The target is a TusA family sulfurtransferase protein from Synechococcaceae. The site is a patch of strands and loops with a neighboring helix, and the binder is a 126-residue nanobody. All structures and outcomes here are computational predictions, untested by experiment.

Target: MNAAVPAASGGGDQTPEEAPEQIAIAACLDLVGTPCPLNFIRTRLALERIPDGAWLQVDLDPGEPLTMVSQGIAADGHGLRQAARNDGSVRLWIRRHGA

Starting nanobody: DVQLVESGGGLVQAGGSLRVSCAASGRISLVNSFGWFRQAPGKEREFVAAILVSIGSTYYADSVKGRFTISRDSAKNTVYLQMNSLKPEDTAVYYCAANRNNGFLVLDEAKDYAYWGQGTQVTVSS

The predicted pose of the binder on its target:
């Protein structure tokens, strides 16, 4: 659900859309412009740098990059949430070995 | 090739508020994140807060959650740290940091930040 409420329109401690779900991001990874399969390889390597149960935020291109990374992450047993961004990229939140 | 300049530090009473600023210049189009770190005398530099450039997501050390707010003005290329309910233990030099490398950042790891400012002193009197 893309609720386009800006981060903390003065009323609360809300951060942009990813924080309200109590997702504590341990690391972030920008893969916009990164081709397959390098985007998936880098995502897997990044997940090794964070503890089990922690969240990795990944930005990537839609289409084949999104499909490859999403399928590979699910096959590895990680949890996944996603949102579309205004610039056409997709943001993923990946929980290492979790739902 | 990225320059960071902090300002706005000073002396403030416990319970008070202060905002520090970090002006970024140079080749900043490749910067993907900004962070604030602090260092008290005789202690190691510690993470305070971070903000991601793309969507504005923010992250905080446990010791400052609920009291400090990091924000960014993209038009001015300036990052802010609003510090409320200040305590004497918040006394430190506050450093702005930024990263542009391969787009990967462990948020509280100082070694992942490539660029650093010179710092601004914040002193909280009891």

Numbering runs sequentially along each chain rather than by an antibody scheme. Initially, the nanobody's CDR3 loop forms backbone hydrogen bonds with target A26, C28 and D30, while CDR2 rests against target I25 and C28. Each round mutates the template, the best design so far.

## Round 1: S57H and L105A

With S57H and L105A, computed binding goes down. Binder S57, in CDR2, only grazes target E18, while L105, in CDR3, shares a backbone hydrogen bond with target C28. The variant has no reliable pose, and neither mutation can be blamed individually.

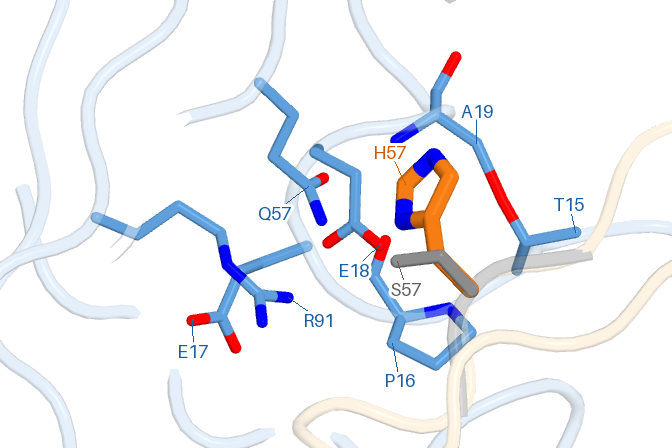
S57H overlaid on the template's pose near target E18, Q57 and R91, with the old side chain gray, the new one orange and target residues blue. Each close-up shows one of several predicted models, with close polar atoms joined by dashes; only those that persist from model to model count as bonds in the text.

## Round 2: S57T

S57T alone lowers predicted affinity. Threonine adds just a methyl group, yet the model can no longer place the nanobody reliably. The serine's marginal contact with target E18 does not explain this sensitivity.

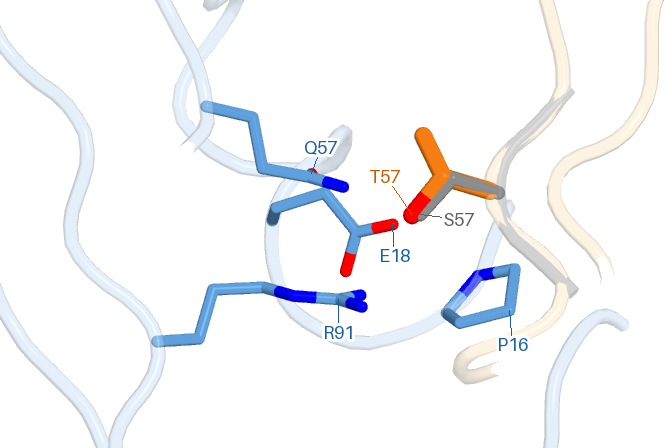
S57T overlaid on the template's pose near target P16, E18 and R91.

## Round 3: L107F

L107F is predicted to destabilize the complex. This CDR3 leucine lies against target I25 and A26 and hydrogen-bonds to A26 through the backbone. No dependable pose emerges with phenylalanine, whose rigid ring may fit poorly beside the paired backbones.

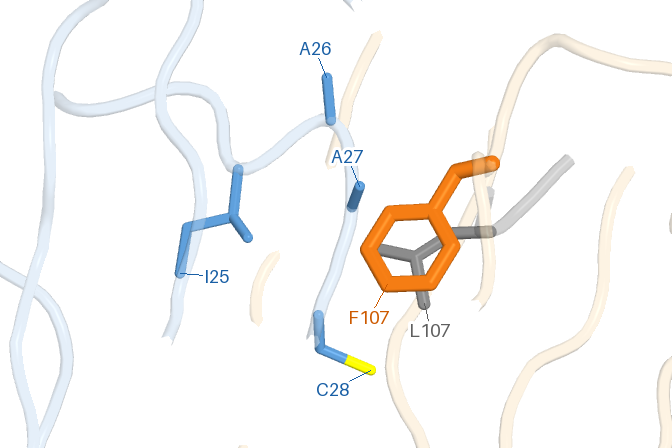
L107F beside target I25, A26, A27 and C28.

## Round 4: G56Y, F104Y and L107P

Combining G56Y, F104Y and L107P gives lower predicted affinity and an uncertain pose. Binder G56 has no lasting contact, but F104 nestles among target A27, L29, A46 and R49, where a hydroxyl may be unwelcome. Proline at 107 also lacks the amide hydrogen used in backbone pairing. Any of these mutations could contribute.

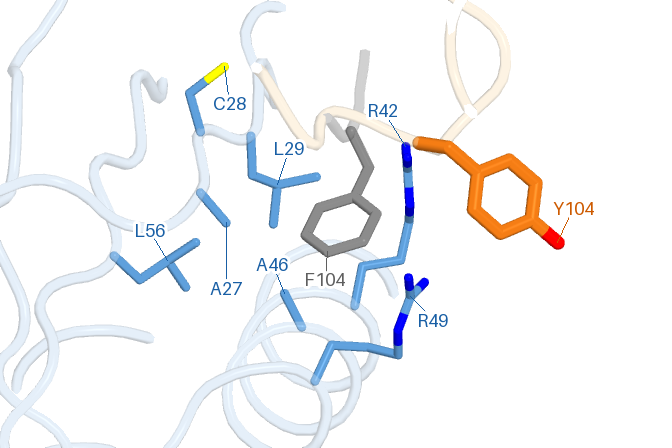
F104Y overlaid on the template's pose among target A27, L29, A46 and R49.

## Round 5: S33A and F104L

With S33A and F104L, computed binding goes up. Binder position 33, in CDR1, makes no steady contact before or after. L104 keeps the contacts with target L29, A46 and R49, and as the pose shifts, binder V106 takes over the one with A27. Binder L52 leaves target C28, and L107 leaves I25.

Leucine may fit this mostly nonpolar spot more comfortably, although its effect is not separated from that of S33A. Both mutations enter the template.

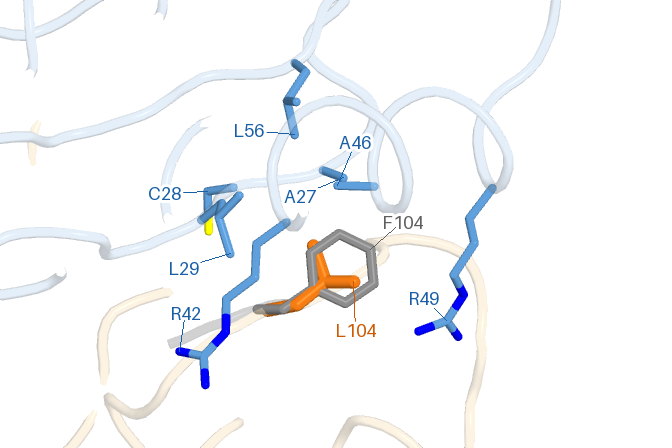
F104L among target A27, L29, A46 and R49.

## Round 6: L107V

L107V sharply lowers predicted affinity. The template's leucine contacts target A26 and pairs with its backbone, whereas the valine variant finds no reliable pose. Since both a larger and a smaller hydrophobic residue fare worse, leucine's shape probably matters.

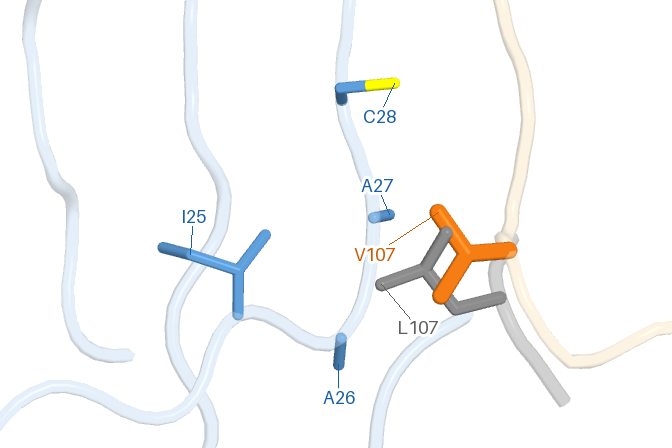
L107V beside target I25, A26, A27 and C28.

## Round 7: T58G, V106Y and L107E

Together, T58G, V106Y and L107E are predicted to destabilize the complex severely, leaving its geometry unresolved. Binder T58 only brushes target I23, but V106 sits against target A27 and R49, and L107 against A26. Added bulk at 106 or charge at 107 could disturb this close fit.

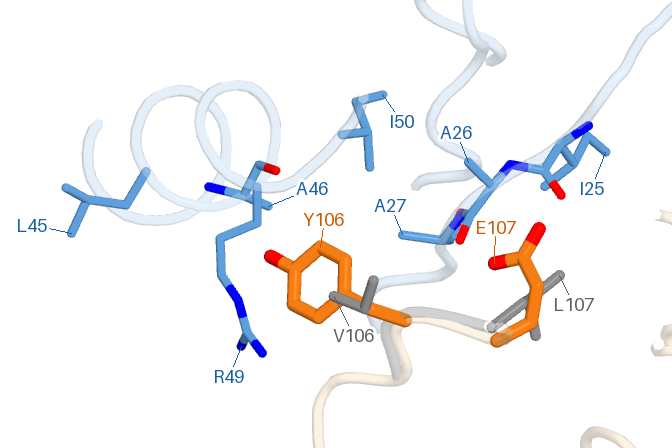
V106Y and L107E overlaid on the template's pose near target A26, A27 and R49.

## Round 8: L105D, L107Q and D112E

Computed binding goes down steeply with L105D, L107Q and D112E, and no credible pose remains. The binder's leucines cover target C28 and A26, and D112 forms a salt bridge with target R49. Glutamate preserves that charge, so the polar replacements for leucine are the likelier, though unproven, cause.

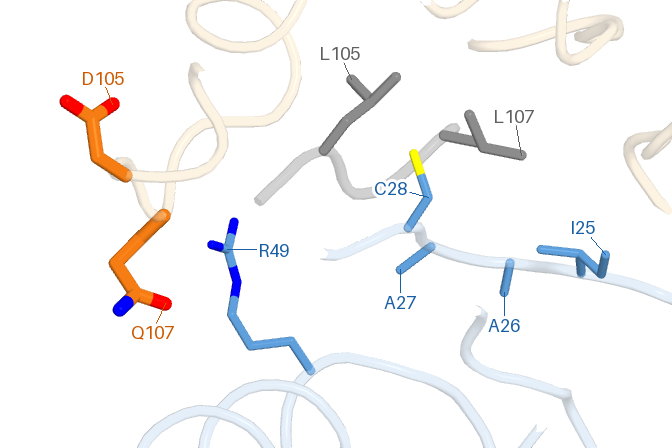
L107Q and L105D overlaid on the template's pose near target A26, C28 and R49.

## Round 9: L104Q

Predicted affinity is much lower with L104Q, and the pose becomes uncertain. Glutamine is close to leucine in size but brings a polar amide to the spot between target L29, A46 and R49. Burying an amide without hydrogen-bond partners is costly, which suggests this position needs a nonpolar side chain.

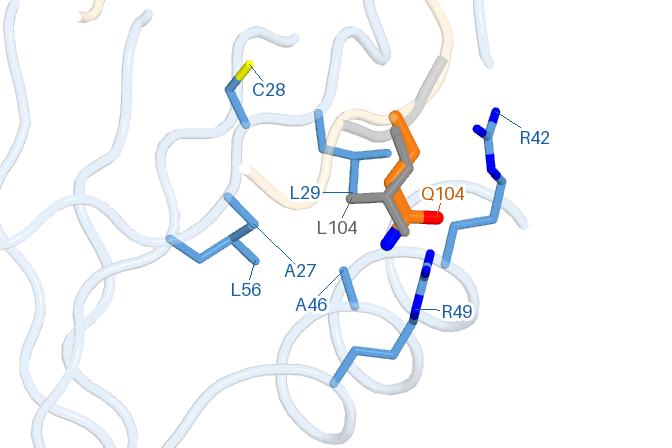
L104Q among target L29, A46 and R49.

## Round 10: S54L

S54L makes computed binding go down markedly. In the template, this CDR2 serine hydrogen-bonds to target R91. Leucine cannot do so, and the variant has no trustworthy pose. A hydrophobic group probably suits this charged neighborhood poorly.

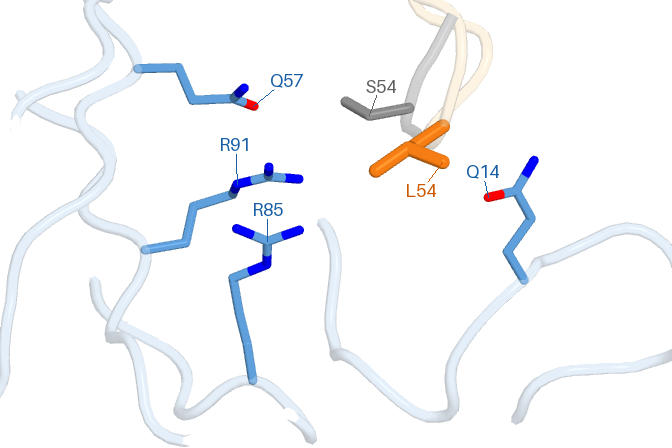
S54L near target Q57, R85 and R91.

## Round 11: I55Y, S57A and L104V

The combination of I55Y, S57A and L104V is predicted to destabilize the complex greatly. In the template, binder I55 leans on target W93, S57 on I25, and L104 on L29, A46 and R49. Valine may be too short at 104, but with several contacts altered and no reliable pose, the cause stays open.

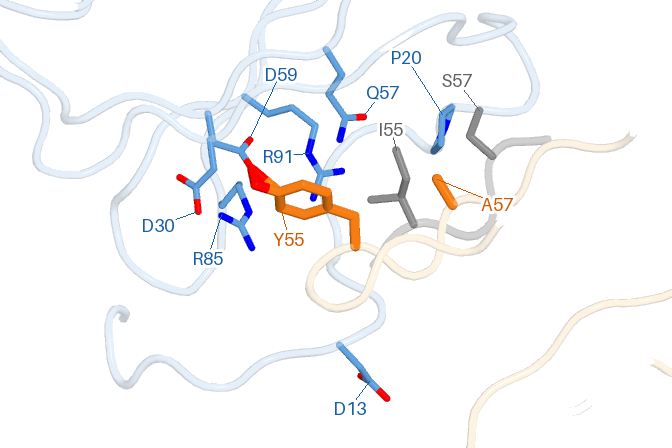
I55Y and S57A near target P20, Q57, R85 and R91.

## Round 12: L105V

With L105V, predicted affinity is higher. Valine keeps the backbone hydrogen bond with target C28 but gives up leucine's packing there, and binder S54 loses its bond to target R91. These contacts do not explain the gain. One possibility is that valine, which favors extended backbones, helps CDR3 hold a strand-like shape. L105V joins the template.

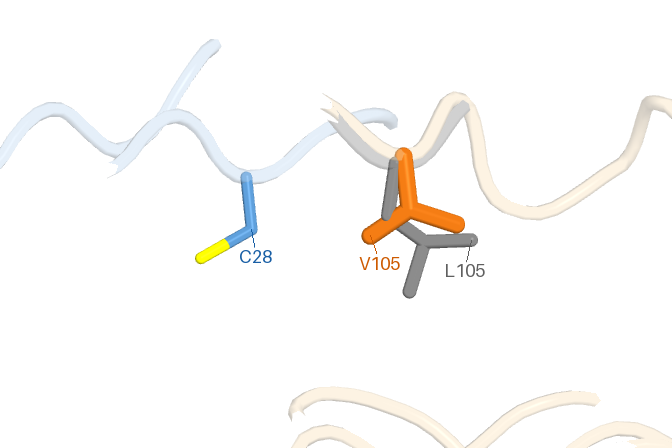
L105V beside target C28.

## Round 13: S57N, Y59R and V106P

S57N, Y59R and V106P together give far lower predicted affinity and no settled pose. Binder S57 lightly touches target I23 and I25, Y59 spreads across target A24, I25 and A26, and V106 meets A27 and R49. Arginine puts charge on a nonpolar patch and proline may distort CDR3, but their effects cannot be separated.

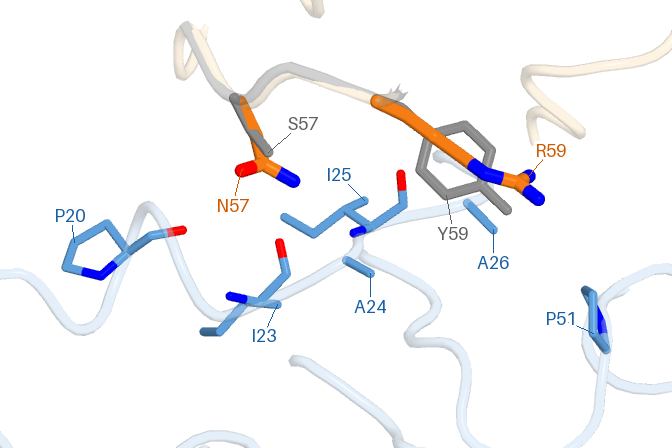
Y59R and S57N overlaid on the template's pose near target I23, A24, I25 and A26.

## Round 14: S57L, G103S and L107R

With S57L, G103S and L107R, computed binding goes down sharply and the nanobody's placement is unclear. Binder S57 sits at the edge of target I23 and I25, while G103 and L107 pair with the backbone of target D30 and A26. Losing glycine's flexibility or adding a long charged side chain could upset that pairing.

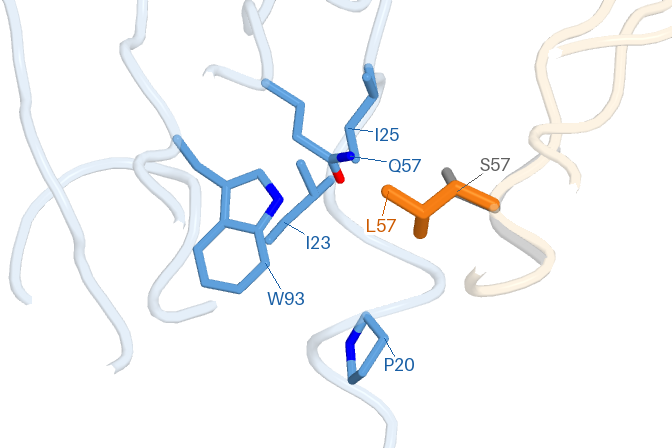
S57L overlaid on the template's pose near target I23, I25 and W93.

## Round 15: D108S

D108S leaves predicted affinity essentially unchanged. Neither side chain makes a lasting contact with the target, so this CDR3 charge appears dispensable. The template keeps D108.

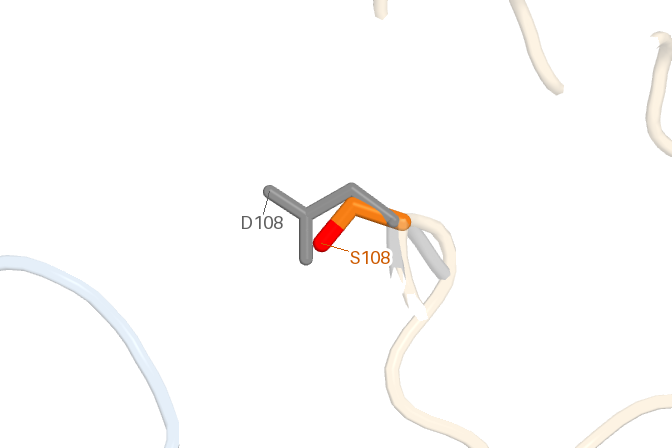
D108S, with no target residue near enough to be drawn.

## Round 16: N101R

N101R is predicted to destabilize the complex substantially. The CDR3 asparagine skims target D30, but the arginine finds no steady partner. Binder S54 regains its hydrogen bond to target R91, while G103 loses its backbone bond to D30. In this setting, arginine seems to disturb the pairing without supplying a replacement contact.

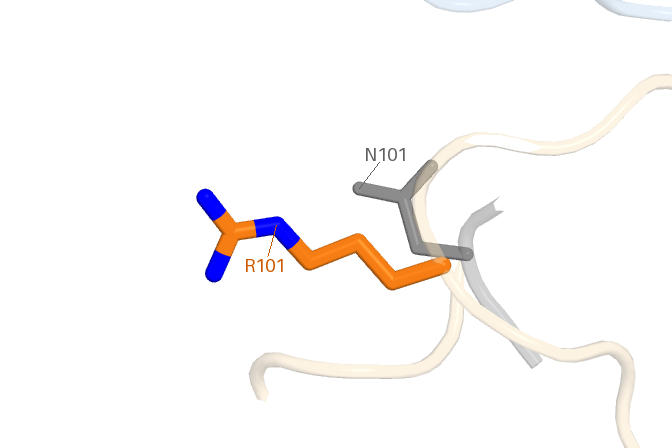
N101R, with the template laid onto the new pose and no target residue near enough to be drawn.

## Round 17: S54E, N101R and N102R

When S54E, N101R and N102R are made together, computed binding goes up. Binder position 54 trades a hydrogen bond with target Q57 for salt bridges to R85 and R91. Binder R101 now lies against target D30 and forms salt bridges with D30 and D59, despite approaching the positive R85. At 102, a faint contact with target R42 becomes a faint one with D30.

The pose shifts, and binder S57 gains a hydrogen bond to the backbone of target I23. Binder L104 loses its contact with target R49, as does D112, and V106 leaves A27.

Since N101R alone lowers predicted affinity, its companions matter. Plausibly, E54 offsets the charge of target R85 and helps R101 reach the aspartates. All three mutations enter the template.

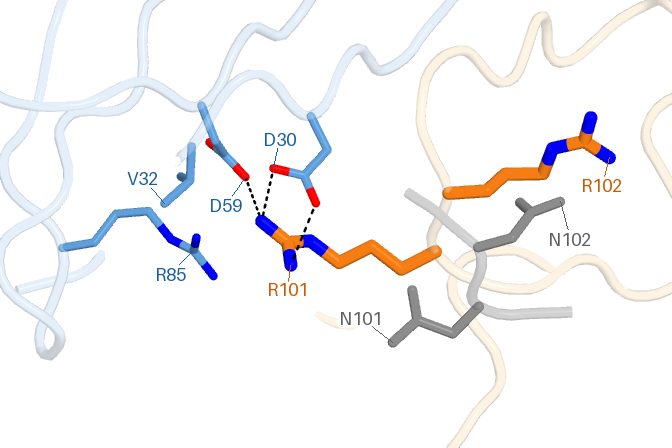
N101R and N102R near target D30, V32, D59 and R85, with the previous template laid onto the new pose.

## Round 18: L52F

Predicted affinity is far lower with L52F. Both side chains at this CDR2 position rest on target I25 and C28, and binder V105 and V106 even gain contacts with C28 and A27. The contacts do not account for the drop, though the larger ring may strain the fit.

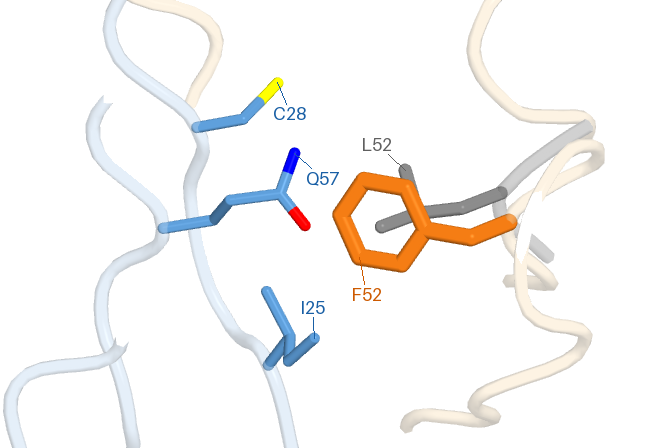
L52F beside target I25, C28 and Q57.

## Round 19: S57L and T58I

With S57L and T58I, computed binding goes down heavily. Binder L57 still meets target I25 but cannot make serine's hydrogen bond to I23, and I58 loses threonine's light contact with I23 and A24. Binder R102 gains a salt bridge with target D30 and a hydrogen bond to the backbone of V32. However, R101 loses target D59, G103 loses its bond to D30, and E54 nears the like-charged D59. The CDR2 mutations appear to unsettle the wider polar network.

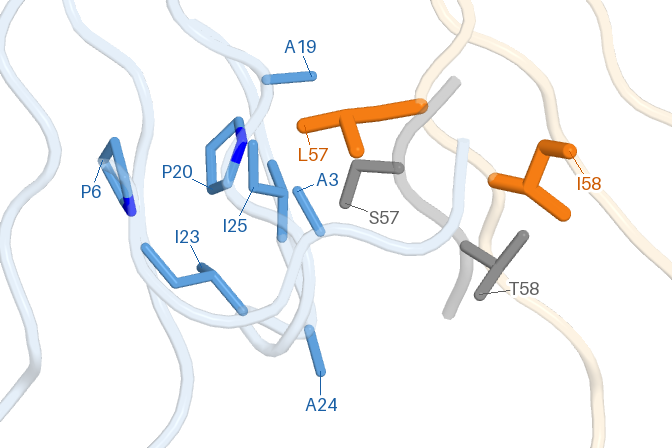
S57L and T58I near target I23, A24 and I25.

## What this target wants

The best design comes from round 17 and carries S33A, S54E, N101R, N102R, F104L and L105V. Its predicted affinity is far higher than the starting nanobody's, and its interface is modelled with confidence.

Final nanobody: DVQLVESGGGLVQAGGSLRVSCAASGRISLVNAFGWFRQAPGKEREFVAAILVEIGSTYYADSVKGRFTISRDSAKNTVYLQMNSLKPEDTAVYYCAANRRRGLVVLDEAKDYAYWGQGTQVTVSS

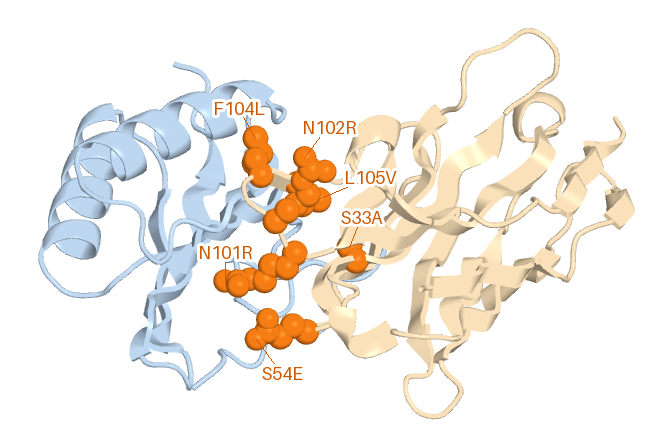
The final complex, with the target pale blue, the binder pale orange and side chains that differ from the start as orange spheres.

The predictions favor a CDR3 that pairs with the target's backbone, joining binder G103, V105 and L107 to target D30, C28 and A26. Along it, they favor aliphatic side chains: leucine at 104 against target L29 and A46, valine at 105, valine at 106 against target R49, and leucine at 107. In CDR2, binder L52 and Y59 cover the nonpolar surface around target I25, and the small S57 reaches the backbone of I23.

They also favor complementary charges introduced as a set, with binder E54 facing target R85 and R91, and R101 facing D30 and D59, accompanied by R102. Binder K111 remains near the like-charged target R49, a possible repulsion that no round examines.

The predictions argue against phenylalanine at binder 52 or 107, valine at 107, glutamine at 104, leucine at 54, even threonine at 57, and arginine at 101 on its own. Prolines and charges within binder 105 to 107 also look unfavorable, although they appear only alongside other mutations.